# Nanobody design review: bacterial lumazine-binding protein

The target is a bacterial lumazine-binding protein, possibly a single domain of it.

Target sequence: MTEREQVLAVVQGYFDALYNGSVEGFRAIFHPQAQLFTAEGGNEAALDFESYMQRVAGRVAPASRNDQRFDEVVSATIASPTTAHVRVKDALAPNHFVDELLLVKFADGWKIVCKAYAYNNAARAG

Starting nanobody, numbered sequentially along the chain: QVQLVETGGGLVQAGGSLRLSCAASGSVSSILVMGWFRQAPGKEREFVATIFWLFGSTYYADSVKGRFTISRDNGKNMVYLQMHSLKPEDTAIYYCAALLTAGATSTSSNSYWGQGTQVTVSS

Structure prediction before any mutation:
């Protein structure tokens, strides 16, 4: 697999973990020291990975409601042999998001080290 | 570490069918995704199909959609590629591949390949 193919496989694992509300799925593709950030609309959060997993475990999974998926890779850049950025769109109904995913390639593969996210009003119109 | 062994290749007439099998052994609990790639003579290796391990999501190259089906055998660590309506342009070496994520410990490699199996479609 090329580096791009590996990164996009990790991102598809991210979409599946999000849809299924799967802590196991997220642990497979996130670095254990990953950070998550948002500041939009006074809805600020700065989470370490374990705090993000508590949030995932405490919410109803989109799959359990059979929610429509809006997964999209907007762009993917392999900036170096070990660094990548992927912009995605996704949904946790009724909310739609744009996620900025930063990835680093470790000895054990590509991992998401940071997610920065915001609401996406254009996707909500759809 | 994961070892992958492909079987089921061979010679088939155009319009015919084949089923490829891939047996995975070793650290199979760390598999994120398995799939099939192919390389025709004088061409770069290309994606054919993938299946994600945890939830069974499948993805296909446009050139094989509707003709090929990827599946897995629960608990046996087998992945299959069922090929129908075969064309001469499907002639290639077919490689089973796996992408692992870290288990409890780091590894030196996360991408594994089988040795390949030849598929030849005669017109």
């Amino acid at each position: 697999m090329t580096e791009r193919e590996q990164v996009l496989a990790v991102v598809q694992g991210y979409f599946d973990a999000l849809y299924n509300g799967s802590v196991e799925g997220f642990r497979a593709i996130f670095h254990p020291q990953a950070q998550l950030f948002t500041a939009e609309g006074g809805n600020e959060a700065a989470l370490d990975f374990e705090s993000y997993m508590q949030r995932v475990a405490g919410r109803v999974a989109p799959a359990s409601r059979n929610d429509q998926r809006f997964d999209e890779v907007v762009s993917a850049t392999i900036a170096s042999p070990t660094t990548a950025h992927v912009r995605v769109k996704d949904a946790l109904a009724p909310n739609h998001f744009v996620d900025e995913l930063l990835l680093v390639k470790f000895a054990d593969g590509w991992k998401i080290v940071c997610k920065a996210y915001a609401y996406n009003n254009a996707a909500r119109a759809g | 570490q994961v070892q992958l062994v492909e079987t089921g290749g061979g010679l088939v007439q155009a319009g015919g069918s084949l089923r490829l099998s891939c047996a995975a052994s070793g650290s199979v609990s760390s598999i994120l995704v398995m799939g099939w790639f192919r390389q025709a003579p004088g061409k770069e290796r290309e994606f054919v199909a993938t299946i994600f391990w945890l939830f069974g999501s499948t993805y296909y190259a446009d050139s094989v959609k509707g003709r090929f089906t990827i599946s897995r055998d629960n608990g046996k660590n087998m992945v299959y590629l069922q090929m129908h309506s075969l064309k001469p342009e499907d002639t290639a070496i077919y490689y089973c591949a796996a992408l692992l994520t870290a288990g409890a410990t780091s590894t030196s490699s996360n991408s594994y390949w089988g040795q390949g199996t030849q598929v030849t479609v005669s017109s």

All structures and binding effects described here were computed, not measured.

## 1. S57D + N110L

Making S57D + N110L sharply lowered predicted binding. In the starting design, Ser57 in CDR2 hydrogen-bonded to the target's Asp16, and Asn110 in CDR3 rested against the target's Asp108. The candidate could not be placed reliably on the target. Aspartate would set one negative charge beside another, and leucine would offer Asp108 no polar partner, so either substitution could have been responsible.

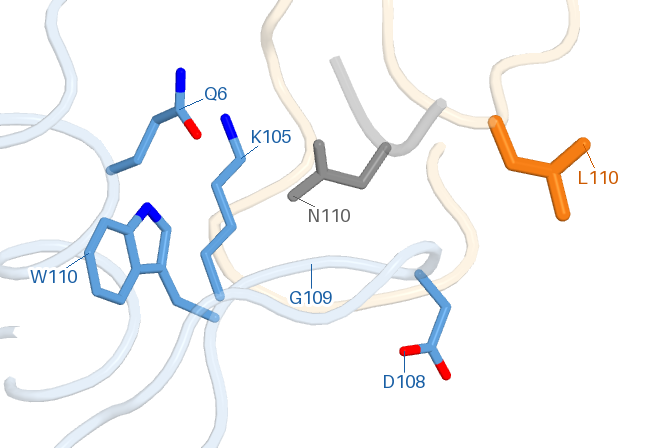
N110L near target Gln6, Lys105, Asp108, Gly109 and Trp110, with the old side chain in gray, the new one in orange and target residues in blue. Throughout, dashed lines are the polar contacts of just the one model drawn; the text goes by what most predictions agree on, which may be fewer bonds.

## 2. L99F + S109P

The binder with L99F + S109P was predicted to fall far short of the running best. Leu99 in CDR3 had packed against target Met1 and Gln6, while Ser109 made no consistent contact. No dependable complex emerged. A phenyl ring may have crowded the leucine's site, or proline may have distorted the loop backbone.

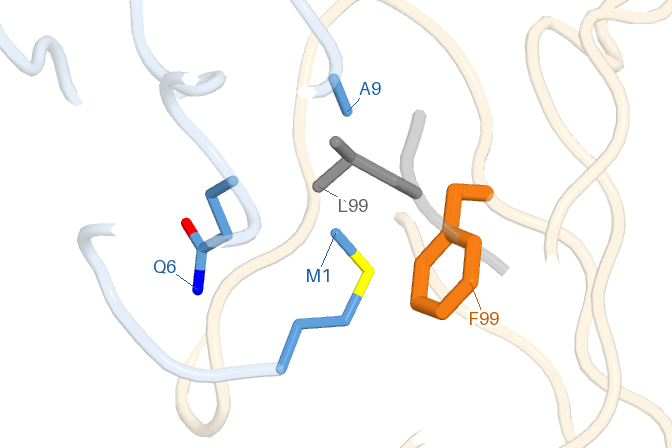
L99F beside target Met1, Gln6 and Ala9.

## 3. L32V + L100E

What L32V + L100E did to predicted binding was reduce it greatly, leaving no credible binding orientation. Leu32 in CDR1 had sat against target Val10 and Ile29, hydrophobic residues on helices that the shorter valine might not reach. Leu100 in CDR3 had only grazed target Asp108, where glutamate would introduce a like charge. The two effects could not be separated.

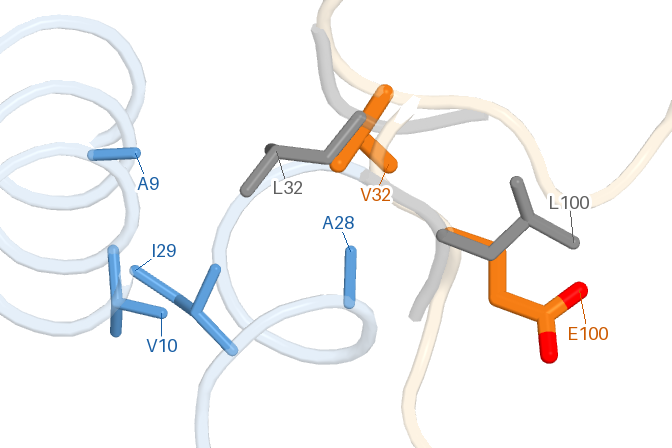
L32V + L100E laid onto the earlier design's pose, with target Ala9, Val10, Ala28 and Ile29.

## 4. L32I + S109Y

For L32I + S109Y, the computed verdict was a large loss. The candidate's position on the target was too uncertain to assign contacts. Isoleucine matches leucine in size but branches closer to the backbone, which could have spoiled the fit against target Val10 and Ile29. Tyrosine also added bulk at binder position 109, where serine had no lasting contact.

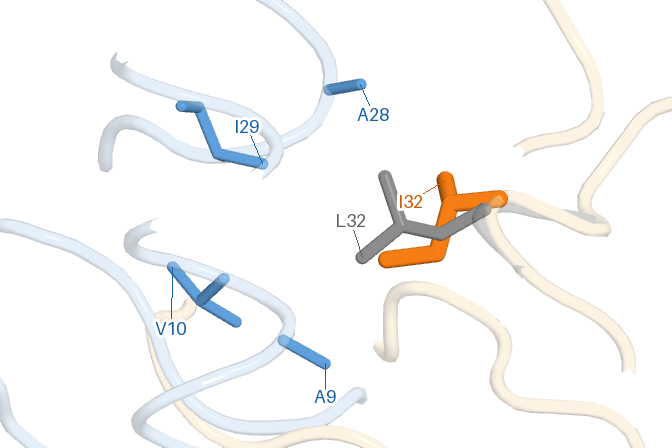
L32I laid onto the earlier design's pose, near target Ala9, Val10, Ala28 and Ile29.

## 5. F52H

With F52H in the binder, predicted binding went up. Phe52 in CDR2 had lain across a target helix at Ala9, Gln12 and Gly13. His52 still packed against Ala9 and also hydrogen-bonded to its backbone. Elsewhere in the binder, framework Phe37 gained contact with target Glu5, and Ser111 formed a hydrogen bond to target Gln6.

Histidine's smaller, polar ring probably suited this spot because it kept a flat packing surface while engaging the backbone. F52H was carried forward.

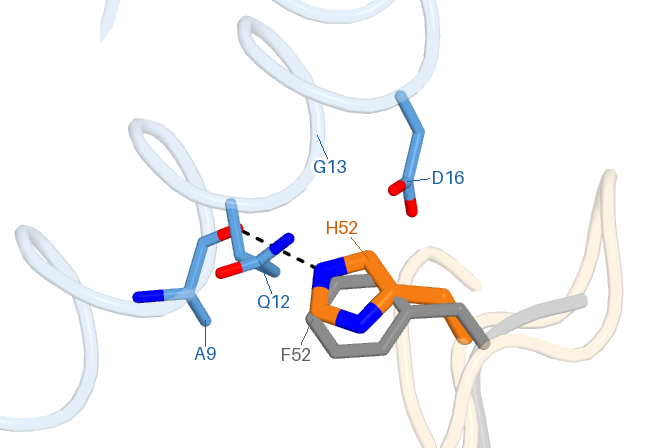
F52H beside target Ala9, Gln12, Gly13 and Asp16.

## 6. H52V + Y59N

The H52V + Y59N binder underperformed the running best by a wide predicted margin. Val52 packed against target Gln12 and Asp16, giving up the histidine's packing and hydrogen bond at Ala9. Also in CDR2, Tyr59 had both packed against and hydrogen-bonded to target Gln12, which Asn59 only brushed. Losing the Ala9 interaction was a plausible cause, given the gain from F52H, but this pair did not isolate it.

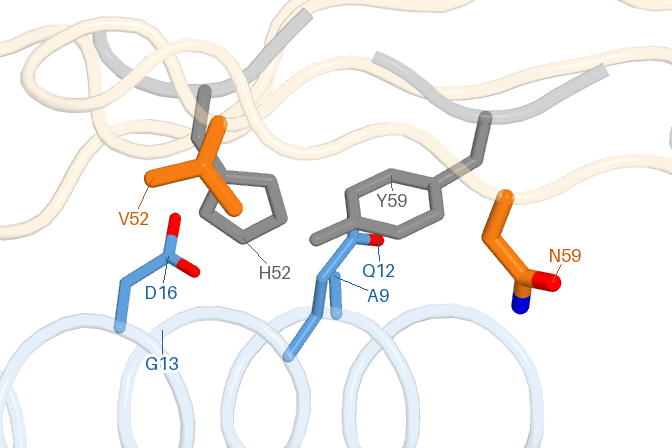
H52V + Y59N with target Ala9, Gln12, Gly13 and Asp16.

## 7. L54K + T105V

The predicted effect of L54K + T105V on binding was essentially nil. Leu54 in CDR2 had packed against target Glu24, and Lys54 formed a salt bridge with it. In CDR3, Val105 lost the threonine's faint contact with target Ala107. The binder's Thr50 and Ser57 also gained hydrogen bonds to target Gln12.

The new polar contacts brought no net benefit, perhaps because they merely replaced interactions with water. Neither substitution was kept.

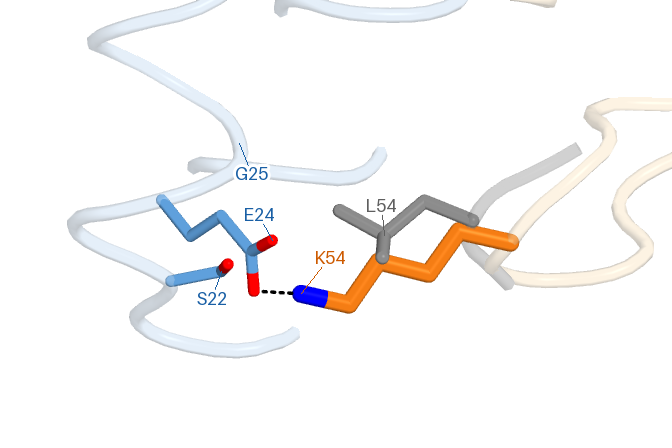
L54K near target Ser22, Glu24 and Gly25.

## 8. Y59A + S108G

On Y59A + S108G, the prediction came back as a gain. Ala59 gave up the tyrosine's packing and hydrogen bond with target Gln12. In CDR3, Gly108 lightly touched target Ala107, whereas the serine had had no regular partner.

These contacts did not explain the improvement, although removing bulk or freeing the loop may have helped. Tyr59 was evidently dispensable here, which pointed more toward H52V as the problem in candidate 6. Both substitutions joined the running best.

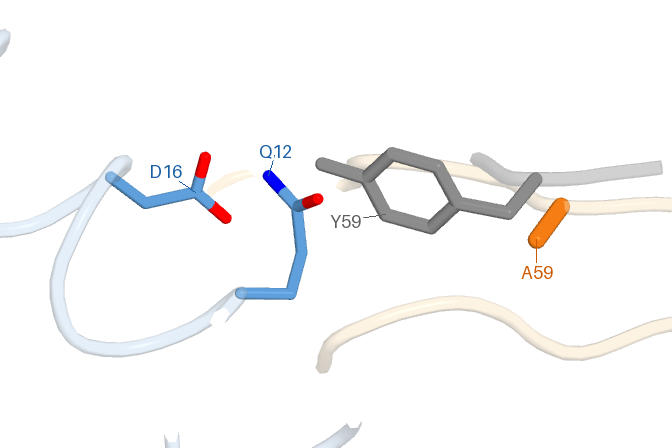
Y59A near target Gln12 and Asp16.

## 9. L32I

When L32I was made alone, predicted binding dropped steeply. Leu32 had packed against target Val10 and Ile29, and the isoleucine candidate yielded no trustworthy complex. Since size and hydrophobicity were preserved, the site appeared to depend on leucine's shape. This substitution could therefore have accounted for the loss in candidate 4 without any help from S109Y.

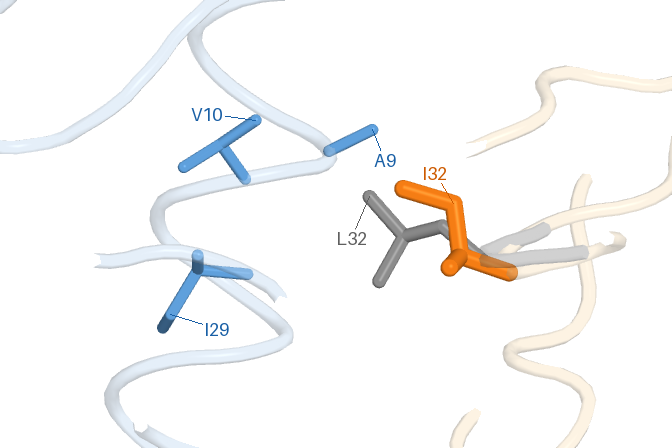
L32I beside target Ala9, Val10 and Ile29.

## 10. S106N + S111Y

The binder carrying S106N + S111Y was expected to bind far less well than the running best. Ser106 in CDR3 had made no stable contact, but Ser111 had hydrogen-bonded to target Gln6. The candidate's placement was unresolved. Tyrosine holds its hydroxyl much farther from the backbone than serine does and may not have fitted there, though S106N could also have contributed.

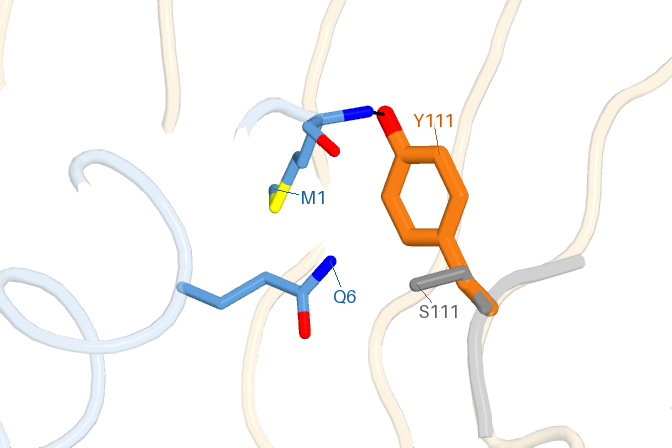
S111Y near target Met1 and Gln6.

## 11. S57E

What S57E did, relative to the running best, was cut predicted binding severely. Ser57 had packed against target Gln12 and hydrogen-bonded to Asp16, and with glutamate no reliable arrangement was found. A longer, negatively charged side chain would probably crowd this helix face and repel Asp16. That reading also fitted the loss of the S57D candidate.

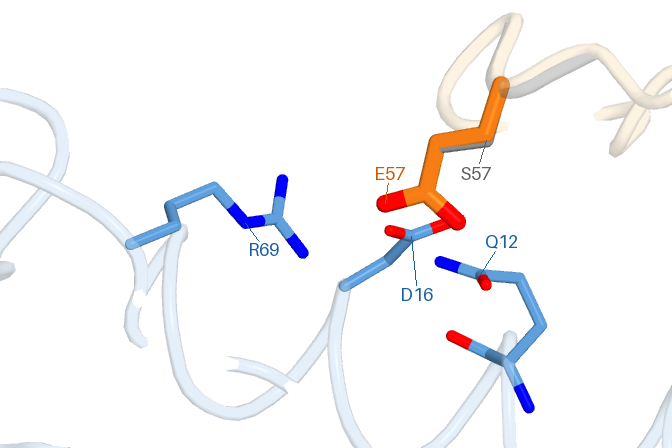
S57E laid onto the earlier design's pose, with target Gln12, Asp16 and Arg69.

## 12. T101Y + A104G

The computed verdict on T101Y + A104G was a gain. In CDR3, Tyr101 retained the threonine's packing against target Ala28 and added a hydrogen bond from its own backbone to Lys111, on a target strand. Ala104 had skimmed target Asp108, and Gly104 skimmed both Ala107 and Asp108.

Because the new bond used the binder's backbone, it may have reflected a better-seated loop, helped by tyrosine's larger surface, glycine's flexibility or both. The pair was carried forward.

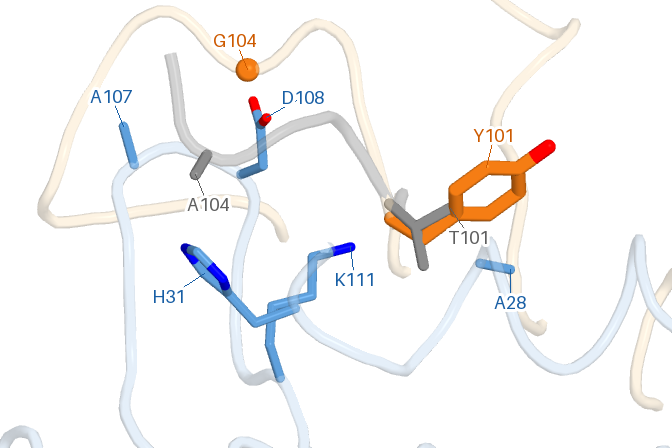
T101Y + A104G with target Ala28, His31, Ala107, Asp108 and Lys111.

## 13. L32T

Introducing L32T sent predicted binding far down. In the running best, Leu32 packed against target Val10, while the threonine candidate had no well-defined position. Threonine is shorter and would bring a hydroxyl to a hydrophobic surface. Like valine and isoleucine, it also branches at the beta carbon, so a poor shape match could explain all the losses at this position.

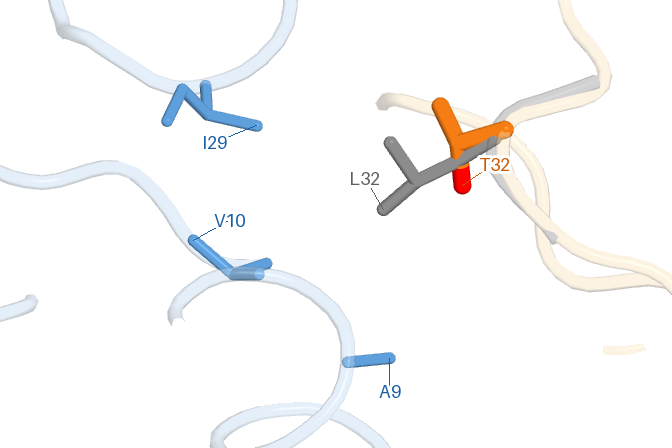
L32T laid onto the earlier design's pose, near target Ala9, Val10 and Ile29.

## 14. S57V + N110H

The S57V + N110H binder trailed the running best badly in predicted binding, and no convincing complex formed. Ser57 had contacted target Gln12 and Asp16, and Asn110 by now hydrogen-bonded to the backbone of target Asp108. Valine cannot make the serine's hydrogen bond to Asp16, and histidine may not reproduce the asparagine's geometry. Valine is uncharged, so any cost at position 57 would have involved more than repulsion.

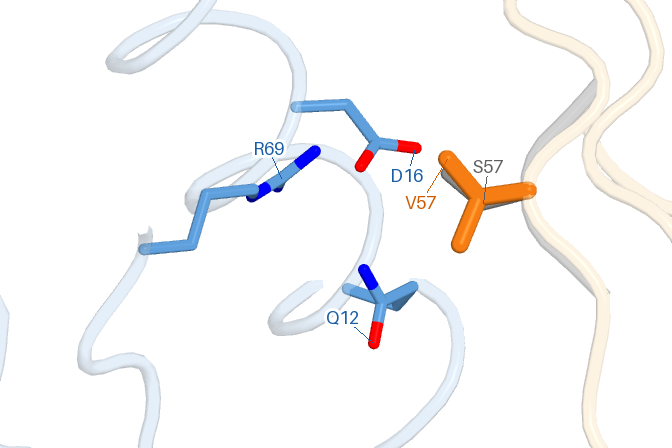
S57V laid onto the earlier design's pose, with target Gln12, Asp16 and Arg69.

## 15. G103L + T107Y

The modelled effect of G103L + T107Y was to weaken binding greatly. In CDR3, Gly103 had made only glancing contact with target Asp108, and Thr107 had no persistent partner. The candidate could not be positioned with confidence. The old contacts offered little explanation, although larger side chains might have changed the loop's shape or collided with the target.

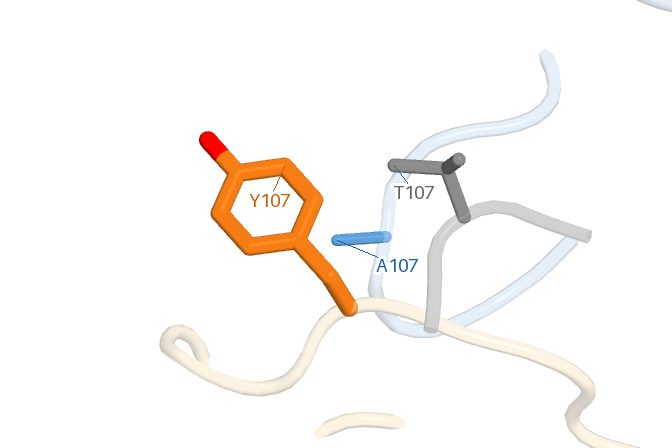
T107Y laid onto the earlier design's pose, near target Ala107.

## 16. L100R + A102Q

For L100R + A102Q, the predicted verdict was a large loss. Arg100 and Gln102 in CDR3 stayed at the fringe of target Asp108, just as leucine and alanine had, and the arginine formed no salt bridge. Across the interface, the binder's Ser57 lost its packing against target Gln12. These small changes did not account for the size of the drop. Both charges tried at position 100 had now accompanied losses, though neither was tested alone.

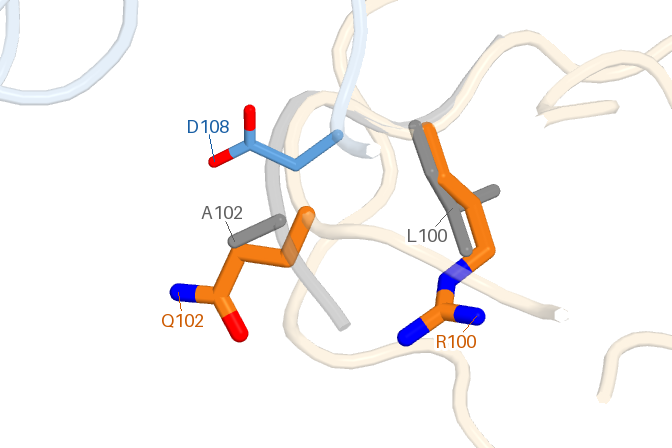
L100R + A102Q beside target Asp108.

## Final design

The best design was candidate 12, which carried F52H + Y59A + T101Y + A104G + S108G. It was predicted to bind far better than the starting nanobody, with a confidently modelled interface.

Final sequence: QVQLVETGGGLVQAGGSLRLSCAASGSVSSILVMGWFRQAPGKEREFVATIHWLFGSTAYADSVKGRFTISRDNGKNMVYLQMHSLKPEDTAIYYCAALLYAGGTSTGSNSYWGQGTQVTVSS

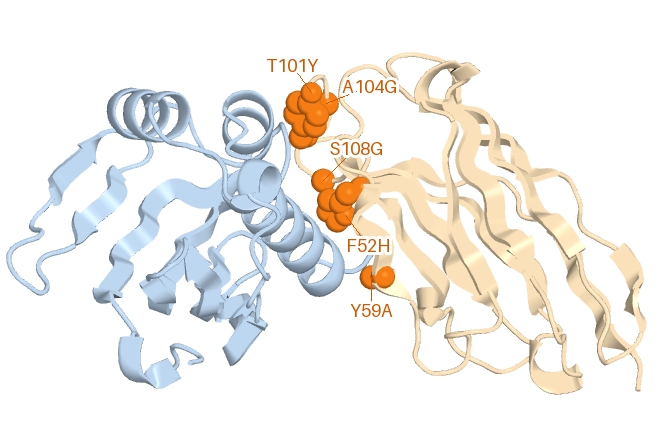
The whole final complex, with the target in pale blue, the binder in pale orange and side chains that differ from the start as orange spheres.

## What the predictions favored

The clearest preferences lay against the target's helices. Target Val10 favored leucine at binder position 32, where even isoleucine was costly. Target Ala9 favored histidine at 52, a ring able to pack and to hydrogen-bond with the backbone. Target Gln12 and Asp16 favored the small hydroxyl side chain of Ser57 over glutamate and, less certainly, aspartate or valine.

Around this core, the binder's Phe37, Leu99 and Trp113 supplied hydrophobic packing against target Met1, and Phe55 covered target Asp16, Asn20 and Ser22. These were retained, but only Leu99 was varied. Opposite target Glu24, either leucine or lysine appeared acceptable at binder position 54, and position 59 did not need a large side chain.

In CDR3, the predictions favored Tyr101 against target Ala28 and Lys111, together with glycines at 104 and 108, although each arrived as part of a pair. Polar Asn110 was worth keeping for its hydrogen bond to the backbone of target Asp108.

The substitutions most clearly to avoid were beta-branched residues at binder position 32 and negative charge at 57. Paired results also argued, more weakly, against charge at 100 and added bulk at 99, 103, 107, 109 or 111.